Sequence changes in an antibody Fv against an insect Ig-like domain

A loop tyrosine marked the spot where both chains of the starting antibody met the target, an Ig-like domain-containing protein from Cucujiformia. All structures were computed, and the effect of each swap was inferred from a prediction rather than measured.

Target: MEESYFDIIDIQAQAEIQGAPELYIRAGSLLRLVCTLKHSTEPPAFVFWFHEQRMINYDQGISVVESRSSSILHLQDADKSHNGNYTCSPSNAVPASINVHVLNATADLKSISS

Starting design: VH: EVQLVESGGGLVQPGGSLRLSCAASGFTFSFYAMSWVRQAPGKGLEWVSVIDVDGYTSYADSVKGRFTISRHNSKNTLYLQMNSLRAEDTAVYYCARTQNPYGVWGQGTTVTVSS VL: DIVMTQSPSFLSASVGDRVTITCRASQGIGRGLAWYQQKPGKAPKLLIYAASYLHSGVPSRFSGSGSGTEFTLTISSLQPEDFATYYCQQRSNSYRWTFGQGTKLEIK

The two are predicted to dock like this:
């Protein structure tokens, strides 16, 4: 079984989320995720943000702030429904993800220490 | 309610100046890039200028050097300073919130450049 | 600048018709294209972003497709309220976001 297919590995632009792979925030605070590109000389035409596998760019309570250098997801007043995986998917780069943990003071501190 | 309201339009002679304002409400203004888009009578939409959250600006070639976009985040206001106005600058001027892409527009303000 | 060319410039159609409007970019823009609807005396409204994504509240009879340099807006079954002018806009990485010249759609 020595027949193998050699993939051509290209250097591709890659999204990066500040603070990956995990972010912890207090309930009621601002969820702010900053996505930038590596290995690209050009900013994307657009950036999609996903929570789990659902695009959230235009959801009520979500603001996506875009500049030449970054896409920033803002979500005010985060609660436990906002836990989970967030993905930044630029039009011209490999996506990146981060896991977000929204904590209440007492109960979630116990969960972390176990 | 998210709202953009333009003001400051009017009649001005060629070579004159005018400053447009766009009052924003219902959202955190400083989080958004903002644009001006104009439409001459009976013509199509023309992008004029953008200012992003970092203060980077860009202009259409037709207005570069004559128009200046600016913002005052604590007043939730976008501005367009228009100098050396020409007859071809006659248009309705819209401000638009940029969120990839223009999902929120104002009602427009009319600028007429005429002798 | 990237020049956006729409065709046709003018279209007359009947209620129930399928309508297709095309937009061509002078160079590749990936999927960085938006479509707007504008009725007389009103500000434009966003219909489609990123070539094919339907904006919130837009009827499902509107759809978009394309990438690179060729894009289409389709209305699958024209309604009386769809009388309007339609614009494409490119969203290149240059922050110079040009529009097509427009397509005026009239209902017979």

Numbering is sequential along each chain; antibody residues are marked VH or VL, and unmarked residues are the target's. Initially, VH CDR-H3 and VL Tyr49 met that tyrosine, Tyr58, while CDR-H1 and CDR-H2 followed the stretch from Ser63 to Arg68. CDR-L2 covered Phe46 and Phe48, and CDR-L3 reached Glu42 and Arg68. Each step was compared with the parent sequence, the best design up to then.

Step 1. VH Pro101 to Lys and VH Tyr102 to Asn, both in CDR-H3, weakened the modelled interaction. The proline had grazed Tyr58, and the tyrosine had made no consistent contact. The variant could not be placed reliably, and those sparse contacts did not explain the loss.

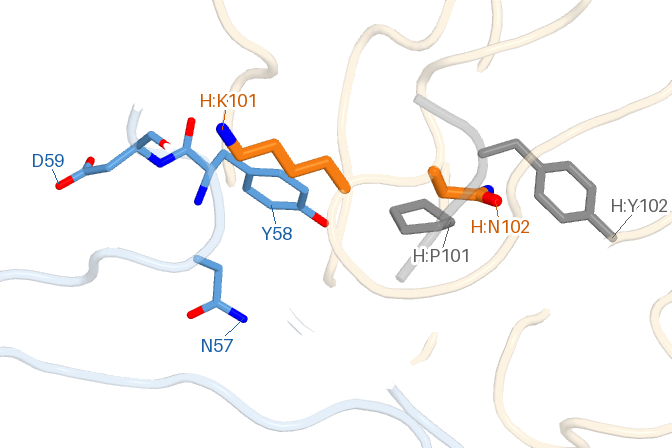
VH Pro101 to Lys and VH Tyr102 to Asn, overlaid on the parent's pose near Asn57, Tyr58 and Asp59, with old side chains gray, new ones orange and target residues blue. Only one of the repeated predictions is pictured each time, with dashes for its possible hydrogen bonds; the text counts only contacts that most of the models share.

Step 2. VH Phe31 to Val with VH Asp52 to Trp was disfavored by the calculation. The CDR-H1 phenylalanine had rested on Ser63, Val65 and His74, while the CDR-H2 aspartate had only brushed Ser67 and Arg68. No dependable pose emerged. Valine may have been too short to cover the strand surface, or tryptophan too bulky.

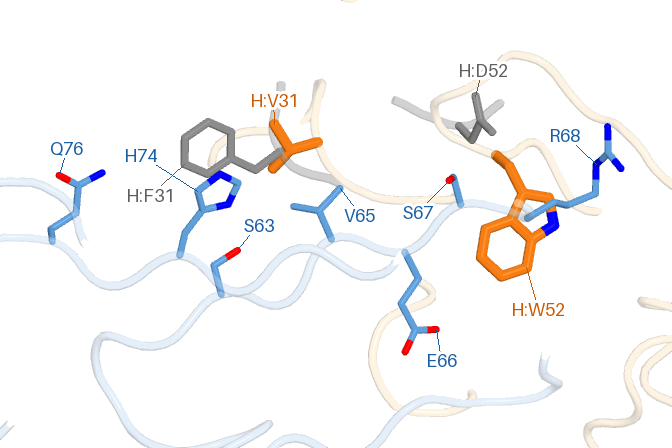
VH Phe31 to Val and VH Asp52 to Trp, with Ser63, Val65, Ser67, Arg68 and His74.

Step 3. With VH Phe31 to Leu and VH Asp52 to Ile, the Fv was less likely to bind, by the model. Its position was again uncertain. Leucine kept hydrophobic bulk but lacked the flat ring that had lain across Val65 and His74, a possible cause that could not be separated from the isoleucine's effect.

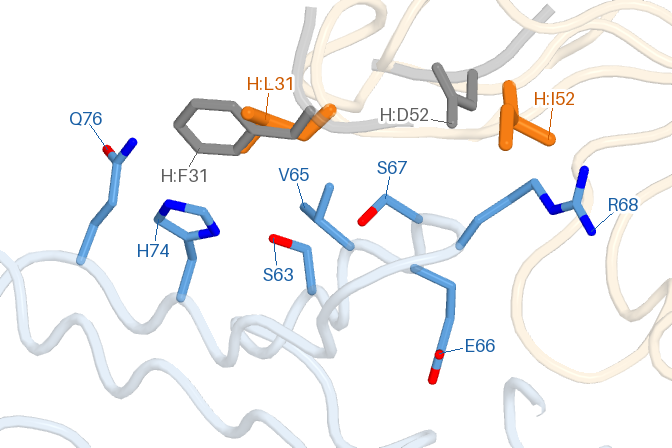
VH Phe31 to Leu and VH Asp52 to Ile, near Ser63, Val65, Arg68 and His74.

Step 4. VL Tyr53 to His and VL Tyr95 to Phe were expected to reduce affinity. The CDR-L2 tyrosine had touched Phe48, and the CDR-L3 tyrosine Arg68. The new complex was poorly defined. A smaller, more polar ring beside Phe48 or a missing hydroxyl near the arginine could have been responsible.

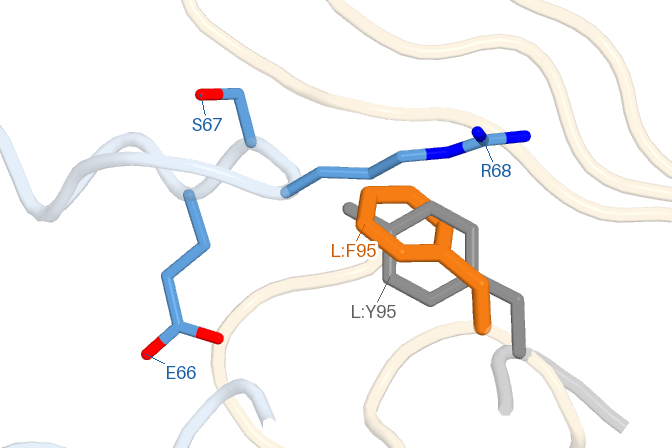
VL Tyr95 to Phe, beside Glu66, Ser67 and Arg68.

Step 5. The calculation disfavored VH Asp52 to Tyr with VH Gln99 to Met. The CDR-H3 glutamine had hydrogen-bonded to Tyr58 through its backbone, which methionine could in principle also do. With no trustworthy pose, crowding near Ser67 and Arg68 or a shift in CDR-H3 remained conjecture.

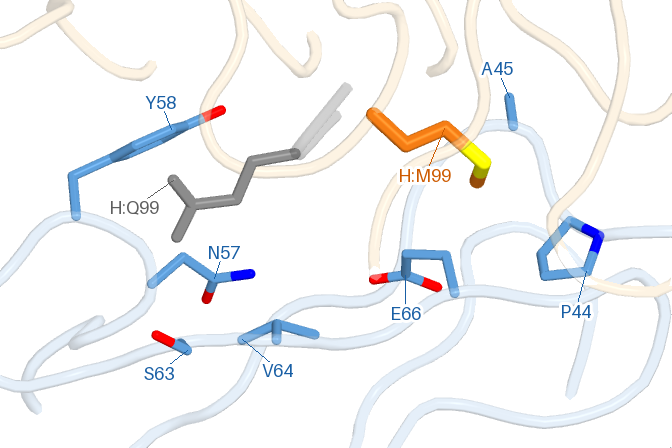
VH Gln99 to Met, near Asn57, Tyr58, Val64 and Glu66.

Step 6. VH Asp52 to Lys and VL Ala50 to Val made the modelled interaction weaker. The CDR-L2 alanine had fitted against Phe46 and Phe48, and the variant found no clear placement. Valine may have crowded those rings, while lysine would have brought a positive charge toward Arg68.

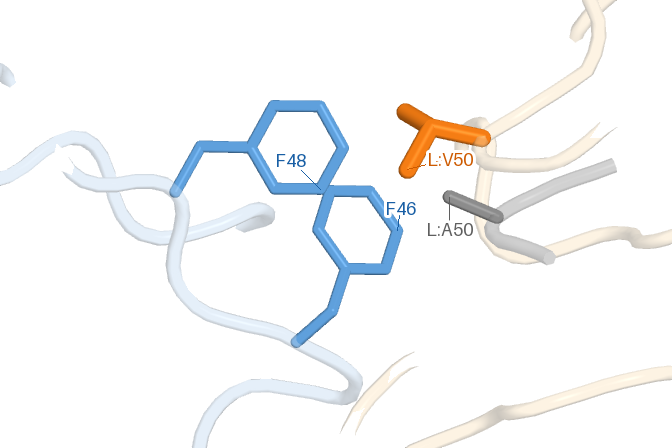
VL Ala50 to Val, facing Phe46 and Phe48.

Step 7. VH Tyr102 to Asn with VL Ser92 to Asp was favored by the calculation. Neither old residue had held a steady contact. The asparagine still made none, and the CDR-L3 aspartate just reached Ala45. Nearby, however, VH Pro101 settled against Tyr58, and VL Asn93 gained a hydrogen bond to the Pro43 backbone. The benefit therefore seemed indirect, perhaps from better seating of both loops. This variant became the parent sequence.

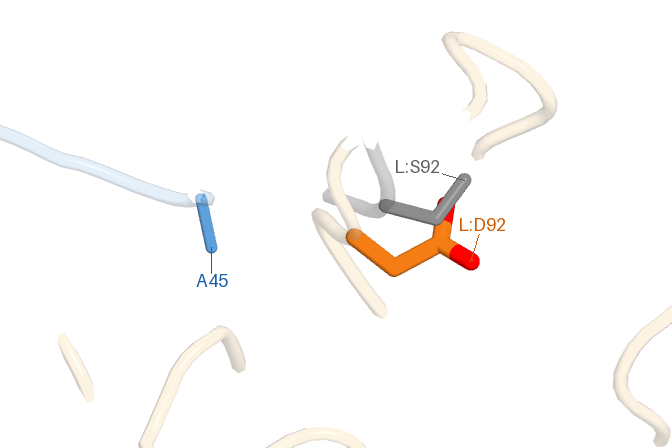
VL Ser92 to Asp, next to Ala45.

Step 8. VH Asp52 to Tyr and VH Tyr56 to Trp were expected to reduce affinity sharply. The original tyrosine had lain against Arg68, with the aspartate at the edge of that contact. No credible pose remained, possibly because two enlarged side chains overfilled this part of CDR-H2.

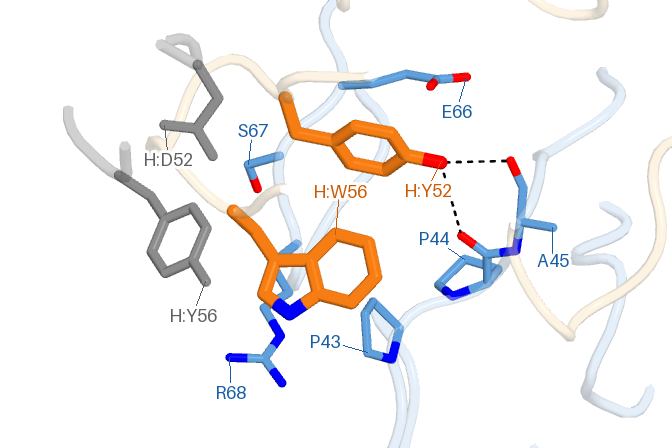
VH Asp52 to Tyr and VH Tyr56 to Trp, near Glu66, Ser67 and Arg68.

Step 9. The modelled interaction grew stronger with VH Asp52 to Leu and VH Asp54 to Glu. Leucine made firm contact with Arg68, which aspartate had only skimmed. The longer glutamate traded a hydrogen bond with Ser67 for one to the Arg68 backbone, while still leaning on the serine. Nonpolar cover for the arginine's long side chain and extra reach from the acid plausibly worked together, though neither swap was tested alone. Both were carried forward.

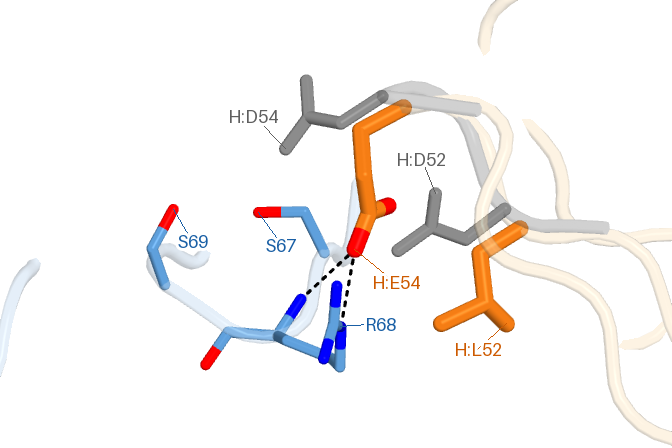
VH Asp52 to Leu and VH Asp54 to Glu, alongside Ser67, Arg68 and Ser69.

Step 10. VH Tyr56 to Glu with VL Tyr49 to Leu left the Fv less likely to bind, by the model. The glutamate kept contact with Arg68 and added a salt bridge. Hydrogen bonds also appeared from VH Glu54 to Ser67 and from VH Asn100 to Glu66. However, the framework leucine retained only Phe48 and Tyr58, losing Met55, and VH Val53 left Ser67. The new polar bonds apparently did not repay the loss of two aromatic surfaces, and the parent sequence stood.

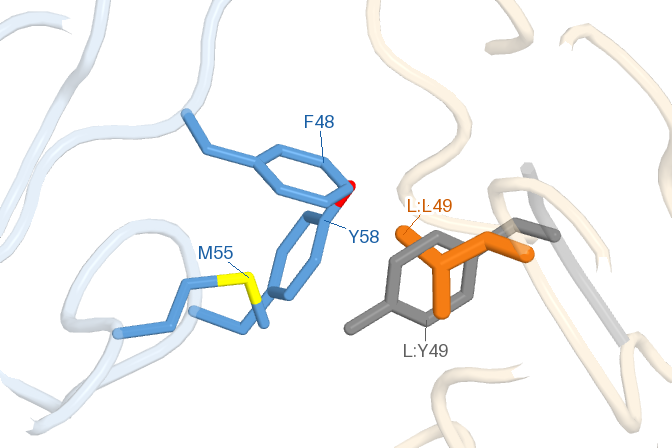
VL Tyr49 to Leu, among Phe48, Met55 and Tyr58.

Step 11. VH Glu54 to Tyr and VH Gln99 to Asn were strongly disfavored by the calculation. The glutamate had touched Ser67 and bonded to the Arg68 backbone, whereas the glutamine by then only grazed Val64. The variant's placement was unresolved. Losing the acid beside Arg68 seemed the likelier cause, although the shorter amide could have contributed.

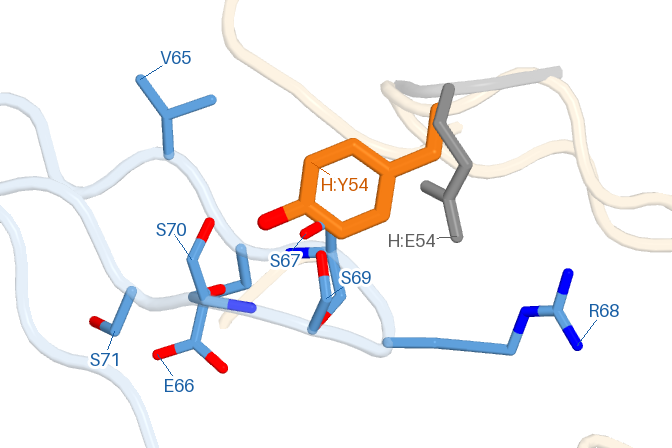
VH Glu54 to Tyr, overlaid on the parent's pose near Ser67, Arg68 and Ser69.

Step 12. A much weaker modelled interaction followed VH Tyr32 to Gln and VH Val53 to Phe. The CDR-H1 tyrosine had lightly touched Ser63, and the valine had sat against Val65 and Ser67. No settled arrangement was found. Phenylalanine may have been too large against the strand, or removing the tyrosine may have loosened CDR-H1.

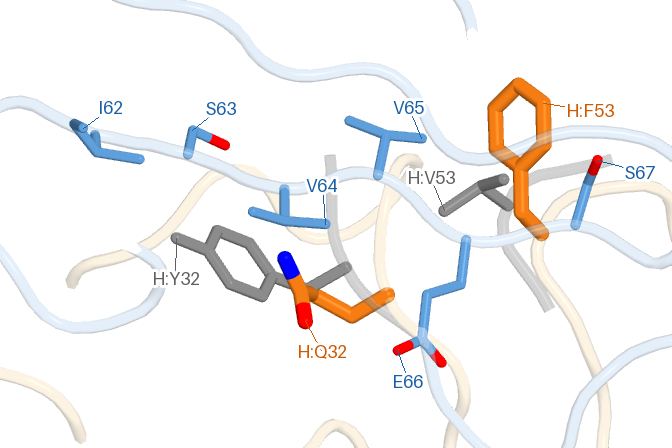
VH Tyr32 to Gln and VH Val53 to Phe, along Ser63, Val65 and Ser67.

Step 13. VH Tyr56 to Trp with VH Gln99 to Trp was expected to reduce affinity. VH Trp56 preserved the Arg68 contact. Where glutamine had scarcely reached Val64, VH Trp99 spread over Phe48, Asn57, Tyr58, Val64 and Glu66, and its backbone hydrogen-bonded to Tyr58. These richer contacts did not account for the decline, and both swaps were dropped.

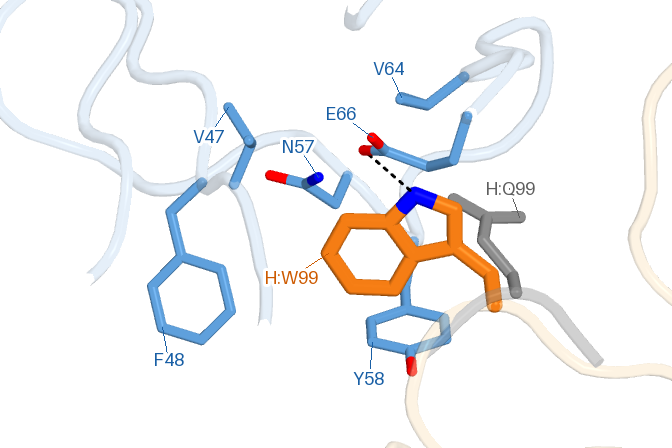
VH Gln99 to Trp, surrounded by Phe48, Asn57, Tyr58, Val64 and Glu66.

Step 14. VH Pro101 to Lys and VL His55 to Tyr were expected to enhance affinity. The proline had by then only slight contact with Tyr58. Lysine lay along that residue, hydrogen-bonded to it through its own backbone, and bonded to the backbones of Asp59 and Ile62. Unlike proline, lysine offers both a backbone NH and a terminal amine. The CDR-L2 tyrosine met Tyr58 where histidine had made no lasting contact. VH Asn102 also gained a hydrogen bond to Tyr58 and VL Asn93 reached Ala45, while VL Tyr53 left Phe48. Since VH Lys101 and VH Asn102 had been disfavored in step 1, their value probably depended on VL Tyr55 or the intervening swaps. This became the parent sequence.

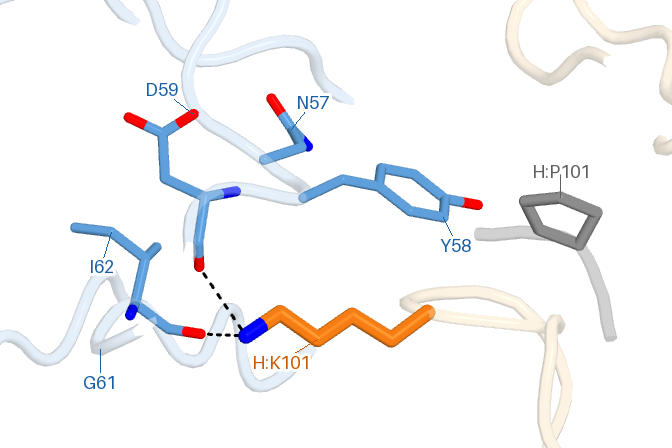
VH Pro101 to Lys, with the earlier binder overlaid on the new pose near Tyr58, Asp59 and Ile62.

Step 15. VL Tyr49 to His with VL Tyr95 to Leu made the Fv far less likely to bind, by the model. The first tyrosine had covered Met55 and Tyr58, and the second had spanned Pro43 and Arg68. The variant lacked a convincing pose, perhaps because the smaller side chains could not bridge those pairs.

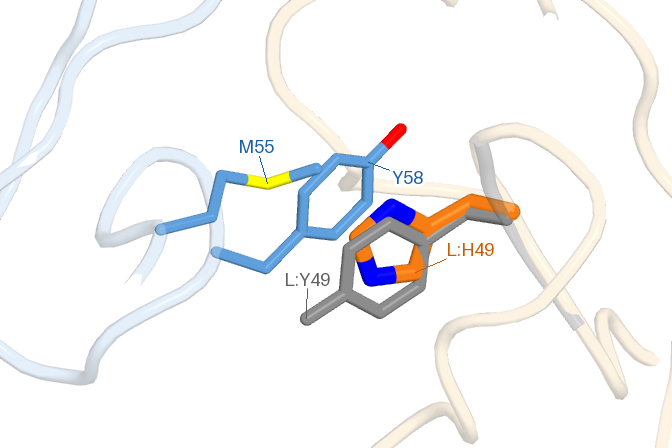
VL Tyr49 to His, overlaid on the parent's pose beside Met55 and Tyr58.

The best design was that of step 14, with a confidently modelled interface and a far stronger predicted interaction than at the start. It carried VH Leu52, Glu54, Lys101 and Asn102, plus VL Tyr55 and Asp92.

Final design: VH: EVQLVESGGGLVQPGGSLRLSCAASGFTFSFYAMSWVRQAPGKGLEWVSVILVEGYTSYADSVKGRFTISRHNSKNTLYLQMNSLRAEDTAVYYCARTQNKNGVWGQGTTVTVSS VL: DIVMTQSPSFLSASVGDRVTITCRASQGIGRGLAWYQQKPGKAPKLLIYAASYLYSGVPSRFSGSGSGTEFTLTISSLQPEDFATYYCQQRDNSYRWTFGQGTKLEIK

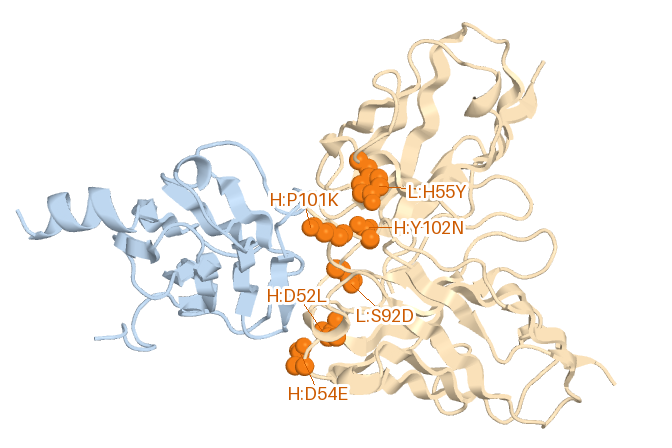
The final complex, target pale blue and binder pale orange, with side chains that differ from the start as orange spheres.

The predictions favored enclosing Tyr58 with aromatic rings from VL Tyr49 and VL Tyr55 and hydrogen bonds from VH Lys101 and VH Asn102, with the lysine also reaching the neighboring loop backbone. At Arg68 they favored cover from VH Leu52, VH Tyr56 and VL Tyr95, alongside VH Glu54, which ended with both a backbone hydrogen bond and a salt bridge. Elsewhere they kept the ring of VH Phe31 over Val65 and His74, compact VH Val53 and VL Ala50 against Val65 and Phe48, and polar VL Asn93 at Glu42 and Pro43. They disfavored variants that shrank the contacting aromatics, enlarged those compact residues, replaced VH Gln99, or put an aromatic, isoleucine or lysine at VH position 52. Because every swap had a partner, these preferences held for combinations, and extra contacts alone did not ensure a stronger predicted interaction.